# An antibody Fv against a Streptomyces peptidase inhibitor

The target, a peptidase inhibitor from Streptomyces: MSVAGAGNASATDTPHCPSGYFCAFEHMNFTGNVYLAAGSDASWPERINRKDSSWANAGITGPGIPAWVKVYPLNFQLGASTICLAPGREVSYLSYANDGGRSHGWYHGC

The starting Fv: VH: QVQLVQSGAEVKKPGASVKVSCKAFGYTFTNADIHWVRQAPGQGLEWVGWIVPYYGQTRYAQKFQGRVTMTRDTSISTAYMELSRLRSDDTAVYYCARLPNNRYNYFDSWGQGTMVTVSS VL: DIQMTQSPSSVSASVGDRVTIACQASQYIDDNLNWYQQRPGKAPQLLIYAASNLHSGVPSRFSGSGSGTDFTLTINSLQPEDFATYYCQQGLDYPLTFGGGTKLEIK

The two are predicted to dock like this:
């Protein structure tokens, strides 16, 4: 597997999320219960649904791989996304996205 | 190169439990999800649930909630599925499958399957 | 839950034939549709992901098309090793669900 782009996200983790995953955390600053997903999820489980306060994208990158993550305020990736994370990016808090996530998907960009 | 190797066939009586193992080779075990899918004889495929090996988080199909437990031991790269209070309609081949990082939630590698037979 | 309907449930064909298998989702799933081949007594194997992308090592006689709710798997110039059961699977929402399968038999 080849790495594309700065930050070397393919074989390495982000500081708070293991490689290959999107992570959503119950509390700000990457604390509390963590939700991890390798794939998209149109209906977050109750433990994280509308309880997310920080986010990390450790997605694998490469040609043709949709490595950006968007978080949505409605199920089925509906509505305007509240978070869009490039691979390797983490967000420790964002007030308008806080506790608003219901679904996420993987995309080729924002 | 990626390979998932499952434990052998099991014969159980109604009311018992079964625990199936799935050992992973050829990739970093904690970097992809393990899903479990079953297939009753002569029938289609039914999703049972998944586990995140890194933290052990699980998600189960509603029909199995309360009867299935998925665990793992990362020191030996092995995932487990235990199904309790077995019934005859739990007779199926149980597969583990790897879900890599991707938008489309596809399974790119499957174990060979474990036949679980529930009969009185 | 998203229901996946495959048709036909079985098809008889000869080596060299072109075979088309349909899969319909009960709601819009964009291109979140995957196809698997299952040979008798074997585990499923990924053929196509995201409606139309061939998995590594899959022969080019296999192709997929469609988006939204209607999807098609096509096998051009059927080979003896292609006699198997084919499943579609939606990857949009949990529980992940599969079509009922299409069994491809030699005529």

The site spans target strands carrying Tyr21, Leu36 and Trp106 and nearby loops, notably the stretch from Ala38 to Pro45. The heavy chain (HC) covers the strands and hydrogen-bonds along that stretch, while the light chain (LC) meets Asp41 to Ser43 and Phe76. Residues marked HC or LC belong to the binder, and all others to the target. Numbering is sequential along each chain.

All structures and binding changes described here are computed, not measured.

## 1. HC Arg59Lys and HC Asn102Leu

Modeling suggests that, with HC Arg59Lys and HC Asn102Leu, the binder loses much of its affinity. In the starting design, the arginine forms a salt bridge with Asp41, bonds to the Ser43 backbone and rests on Pro45, while the asparagine pairs backbone to backbone with Ala38. The variant cannot be placed reliably, and neither change can be blamed alone.

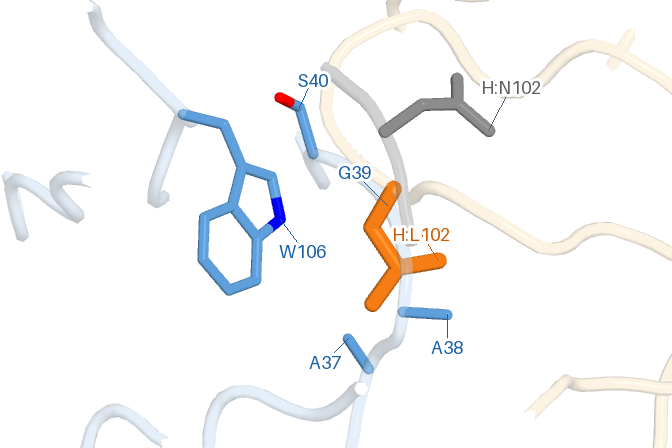
HC Asn102Leu laid onto the earlier pose near Ala38 and Trp106, with the old side chain gray, the new one orange and target residues blue. Only one of the repeated predictions is pictured each time, with dashes for its possible hydrogen bonds; the text counts only contacts that most of the models share.

## 2. HC Asn101Trp

Taken on its own, HC Asn101Trp is predicted to disfavor binding strongly. The asparagine lies against Gly20 and hydrogen-bonds to its backbone. With tryptophan, no dependable binding mode emerges, perhaps because an indole cannot fit so close to the target's main chain.

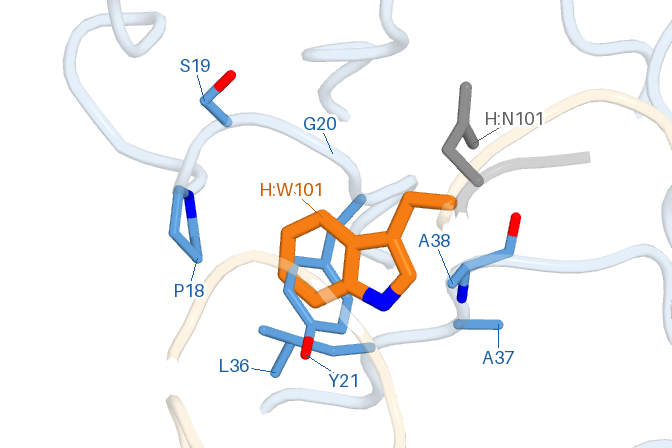
HC Asn101Trp laid onto the earlier pose, near Gly20, Tyr21 and Ala38.

## 3. HC Tyr54Phe and HC Pro100Leu

The computed verdict on HC Tyr54Phe with HC Pro100Leu is greatly reduced binding. The tyrosine rests on Pro18, whereas the proline has no lasting target contact. The variant's position is uncertain. Phenylalanine preserves the ring, so a loss of proline's constraint on CDR-H3 is plausible, but the pair does not isolate it.

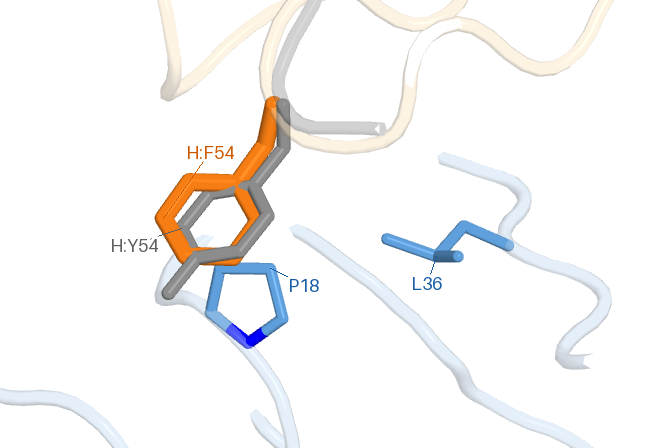
HC Tyr54Phe laid onto the earlier pose, beside Pro18 and Leu36.

## 4. LC Asp93Phe

The LC Asp93Phe variant shows far poorer predicted binding. The aspartate sits near the like charge of Asp41, but it also touches Ala42 and Phe76 and hydrogen-bonds to the side chain and backbone of Ser43. Phenylalanine yields no trustworthy pose. Losing polar bonds and adding bulk probably outweigh any relief from repulsion.

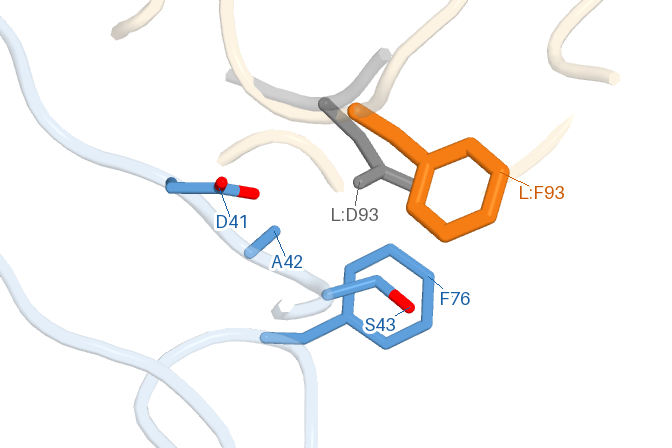
LC Asp93Phe with Asp41, Ala42, Ser43 and Phe76.

## 5. HC Arg59Gln and HC Arg103Glu

Modeling suggests that, upon HC Arg59Gln and HC Arg103Glu, affinity falls steeply. HC Arg59 pairs with Asp41, and HC Arg103 lies on Trp106 while its backbone bonds to Ser40. The new complex is poorly defined. Glutamine cannot keep the salt bridge and glutamate reverses a charge, so either change could be costly.

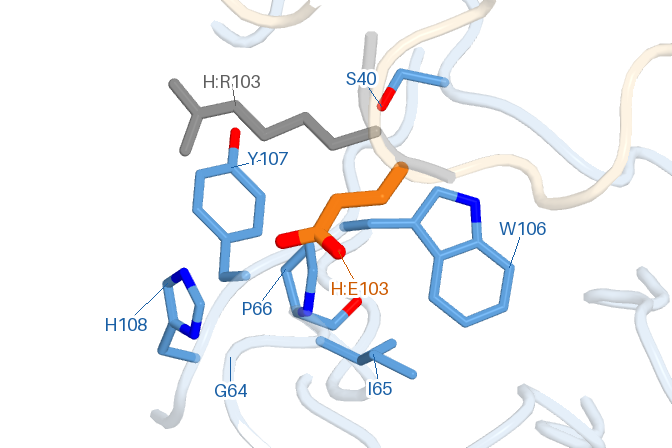
HC Arg103Glu laid onto the earlier pose, near Ser40, Pro66 and Trp106.

## 6. HC Arg103Ser and LC Leu92Phe

Taken together, HC Arg103Ser and LC Leu92Phe are predicted to favor binding, and this variant replaces the starting design as the current lead. Serine gives up the Trp106 contact, but its backbone bonds to those of Ala38 and Ser40. Phenylalanine stays against Phe76 while losing leucine's packing and backbone bond with Ala42.

Nearby, HC Asn102 gains contact with Ile65, and LC Asp93 loses its bond to the Ser43 backbone. A smaller residue may let CDR-H3 settle closer, and an aromatic ring may suit Phe76, but the credit cannot be divided.

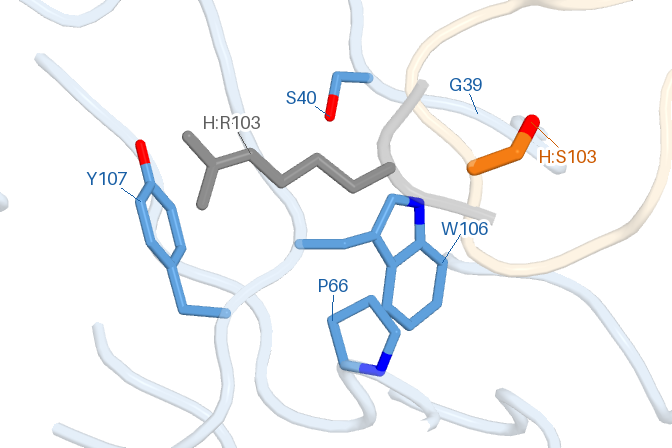
HC Arg103Ser with Gly39, Ser40 and Trp106.

## 7. HC Ser103Asn

The modeled verdict on HC Ser103Asn is reduced binding, so serine stays. The backbone bonds to Ala38 and Ser40 persist, and HC Asn102 even gains contact with Ile60. The contacts do not explain the loss, although the position may prefer a small side chain.

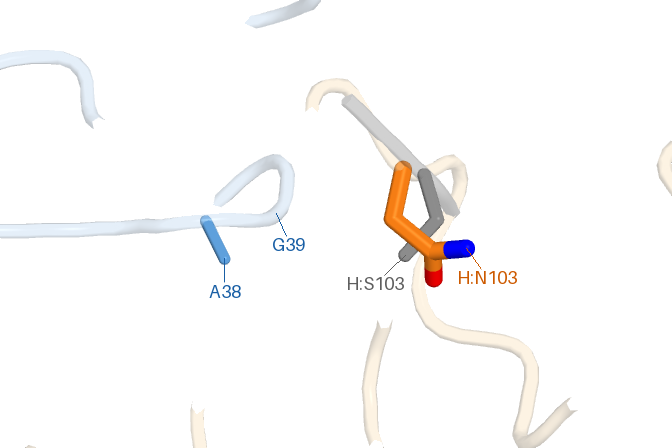
HC Ser103Asn beside Ala38 and Gly39.

## 8. HC Asn102Met

The HC Asn102Met variant shows much poorer computed binding. Besides its backbone pairing with Ala38, the asparagine nestles among Gly59, Ile65 and Trp106 and hydrogen-bonds to the backbones of Ile60 and Pro66. Methionine gives no reliable placement, plausibly because it is longer and lacks the amide that serves those polar groups.

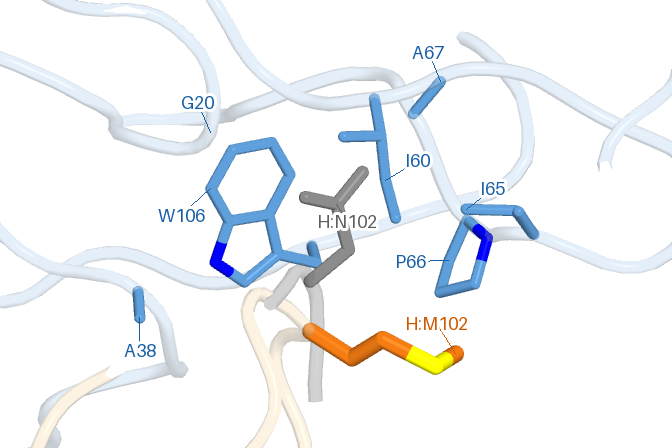
HC Asn102Met laid onto the earlier pose, among Ile60, Ile65, Pro66 and Trp106.

## 9. HC Gln57Val

Modeling suggests that, upon HC Gln57Val, the binder loses a great deal of affinity. Glutamine hydrogen-bonds to the Leu36 backbone, whereas valine only grazes Arg47. LC Asp93 recovers its bond to the Ser43 backbone, apparently without compensating. Valine seems too short and nonpolar to engage this strand.

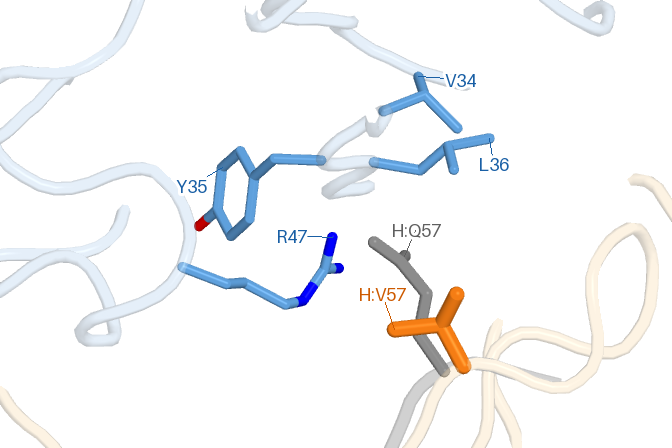
HC Gln57Val with Val34, Leu36 and Arg47.

## 10. HC Thr30Val and HC Asn102Gly

Taken together, HC Thr30Val and HC Asn102Gly are expected to disfavor binding sharply. Both keep their backbone bonds, to Tyr21 and Ala38 respectively, but glycine loses all the asparagine's other contacts. The binder shifts, HC Asp33 loses its bond to Tyr21, and HC Asn101 leaves Gly20. The missing asparagine side chain is a likely cause, though it is not tested alone here.

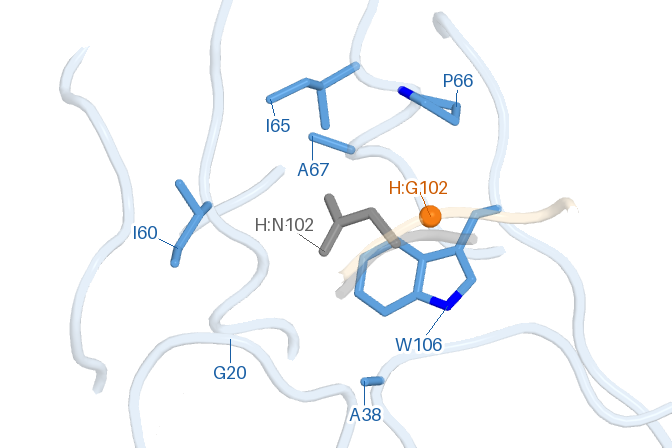
HC Asn102Gly with Ala38, Ile60, Pro66 and Trp106.

## 11. HC Asn101Pro

The computed verdict on HC Asn101Pro is improved binding, making this variant the current lead. Proline forfeits the hydrogen bond to Gly20 but still lies against Gly20 and Ile60. HC Asn102 now pairs with the Gly20 backbone, and HC Asp33 gains packing with Tyr21 and a bond to the Ala38 backbone. Meanwhile, HC Gln57 loses its Leu36 bond and HC Asn102 its Ile65 contact. Proline's ring restricts backbone rotation and may hold the loop in a suitable shape.

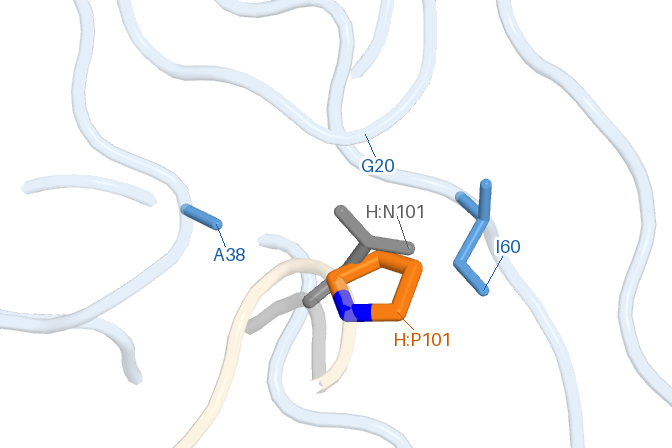
HC Asn101Pro with Gly20, Ala38 and Ile60.

## 12. HC Asn31Gln and HC Tyr54His

The variant with HC Asn31Gln and HC Tyr54His shows essentially unchanged predicted binding and is not carried forward. Glutamine keeps the contact with Ser19, and histidine the one with Pro18. HC Asn102 trades its Gly20 bond for contact with Ile65. Exchanging amide for amide and ring for ring seems tolerated, at least in combination.

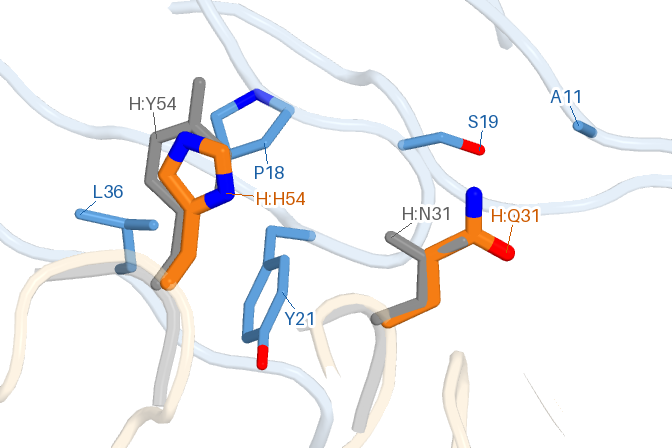
HC Asn31Gln and HC Tyr54His with Pro18, Ser19 and Tyr21.

## 13. HC Tyr104Arg

Modeling suggests that, upon HC Tyr104Arg, the binder gains affinity, and the variant becomes the current lead. Tyrosine rests on Pro66 and hydrogen-bonds to His108, whereas arginine merely brushes Trp106. HC Asn102 regains Ile65 but loses its Gly20 bond, and HC Asn105 loses contact with Gly39. These contacts leave the gain unexplained.

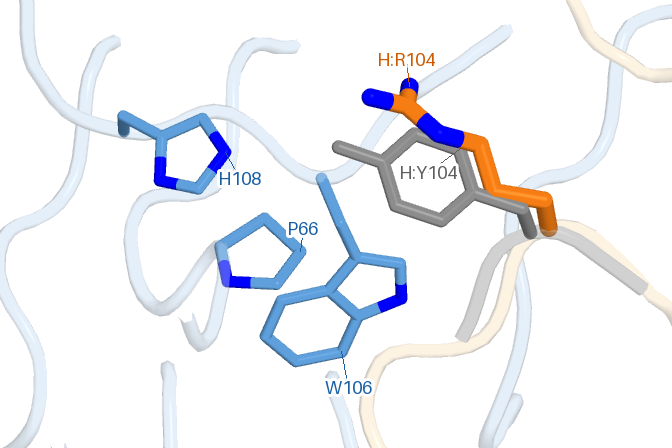
HC Tyr104Arg with Pro66, Trp106 and His108.

## 14. HC Asn105Arg

Taken on its own, HC Asn105Arg is predicted to disfavor binding severely. Asparagine hydrogen-bonds to the Ser40 backbone, and with arginine the binder finds no convincing position. The long side chain probably lacks room against this loop, even with acidic Asp41 nearby.

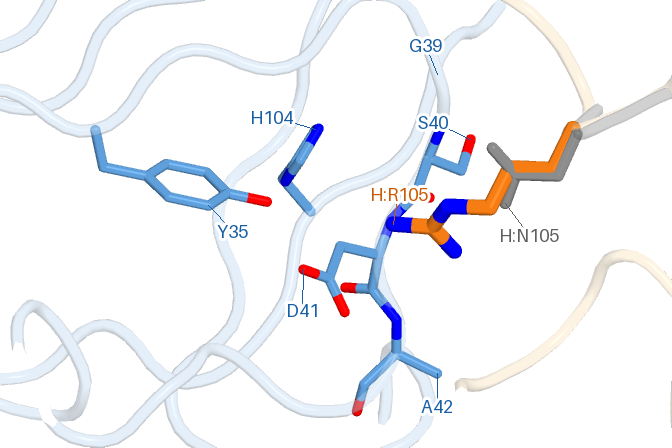
HC Asn105Arg laid onto the earlier pose, near Gly39, Ser40 and Asp41.

## 15. HC Tyr106Ile

The modeled verdict on HC Tyr106Ile is roughly unchanged binding, so the current lead stands. Tyrosine only skims Val3, and isoleucine makes no persistent target contact. There seems to be little interaction here to lose.

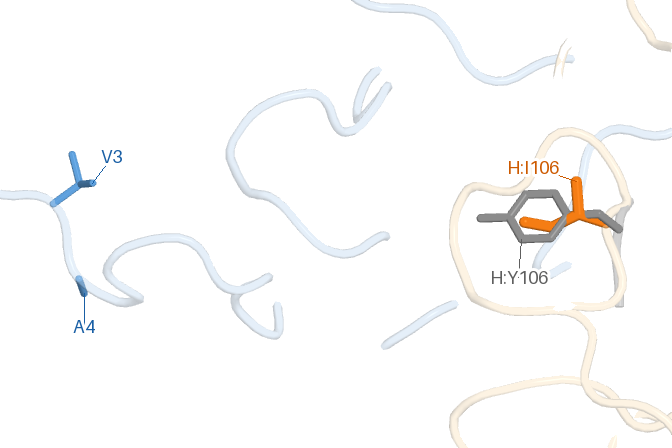
HC Tyr106Ile beside Val3 and Ala4.

## 16. HC Asn102Glu

The HC Asn102Glu variant shows far poorer predicted binding. The asparagine is surrounded by Gly59, Ile60, Ile65 and Trp106, bonding to the backbones of Ala38, Ile60 and Pro66. Glutamate leaves the pose uncertain. Its longer, charged side chain cannot donate hydrogen bonds as the amide does, and is probably costly to bury.

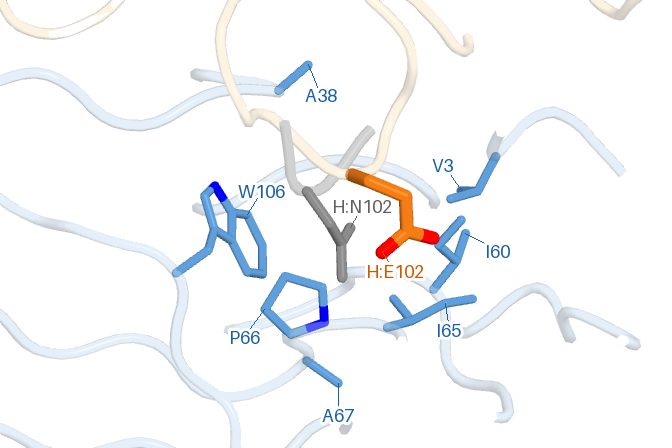
HC Asn102Glu laid onto the earlier pose, among Ile60, Ile65, Pro66 and Trp106.

## 17. HC Val52Tyr

Modeling suggests that, upon HC Val52Tyr, affinity drops greatly. Like valine, tyrosine contacts Tyr21 and Leu36, but HC Asn31 loses Ser19, HC Tyr54 loses Pro18, and HC Asp33 loses its Ala38 bond. In exchange, HC Arg104 bonds to the Trp106 backbone and LC Phe92 reaches Gln77. The larger ring may wedge its neighbors away from the target.

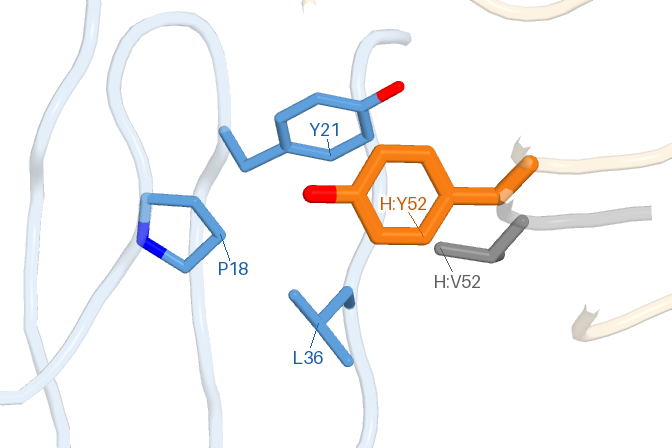
HC Val52Tyr with Pro18, Tyr21 and Leu36.

## The final design and what the target asks for

The best design is variant 13, carrying HC Asn101Pro, HC Arg103Ser, HC Tyr104Arg and LC Leu92Phe. It is predicted to bind far better than the start, through a confidently modeled interface.

The final Fv: VH: QVQLVQSGAEVKKPGASVKVSCKAFGYTFTNADIHWVRQAPGQGLEWVGWIVPYYGQTRYAQKFQGRVTMTRDTSISTAYMELSRLRSDDTAVYYCARLPPNSRNYFDSWGQGTMVTVSS VL: DIQMTQSPSSVSASVGDRVTIACQASQYIDDNLNWYQQRPGKAPQLLIYAASNLHSGVPSRFSGSGSGTDFTLTINSLQPEDFATYYCQQGFDYPLTFGGGTKLEIK

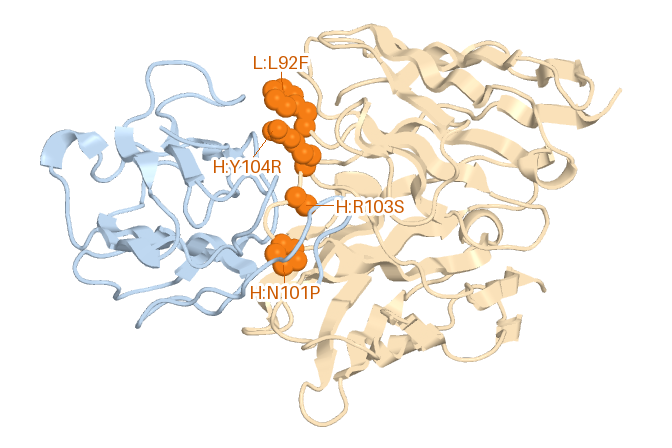
The final complex, with the target pale blue, the binder pale orange and side chains that differ from the start as orange spheres.

The predictions favor a CDR-H3 that fits closely against the target's backbone. This means proline at HC 101, a small serine at HC 103, and short amides at HC 102 and HC 105. Every variant replacing HC Asn102 fares much worse. Arginine is preferred to tyrosine at HC 104, for unclear reasons.

Around this loop, they favor compact HC Val52 against Tyr21 and Leu36, the polar reach of HC Gln57 toward the strand backbone, and LC Asp93 bonding to Ser43. HC Arg59 opposite Asp41 and aromatic LC Phe92 against Phe76 also appear suitable, though the evidence comes only from paired changes. HC 31, HC 54 and HC 106 seem to allow some variation.

The predictions discourage added bulk at HC 52, HC 101 and HC 105, and nonpolar replacements for the hydrogen-bonding side chains at HC 57, HC 102 and LC 93.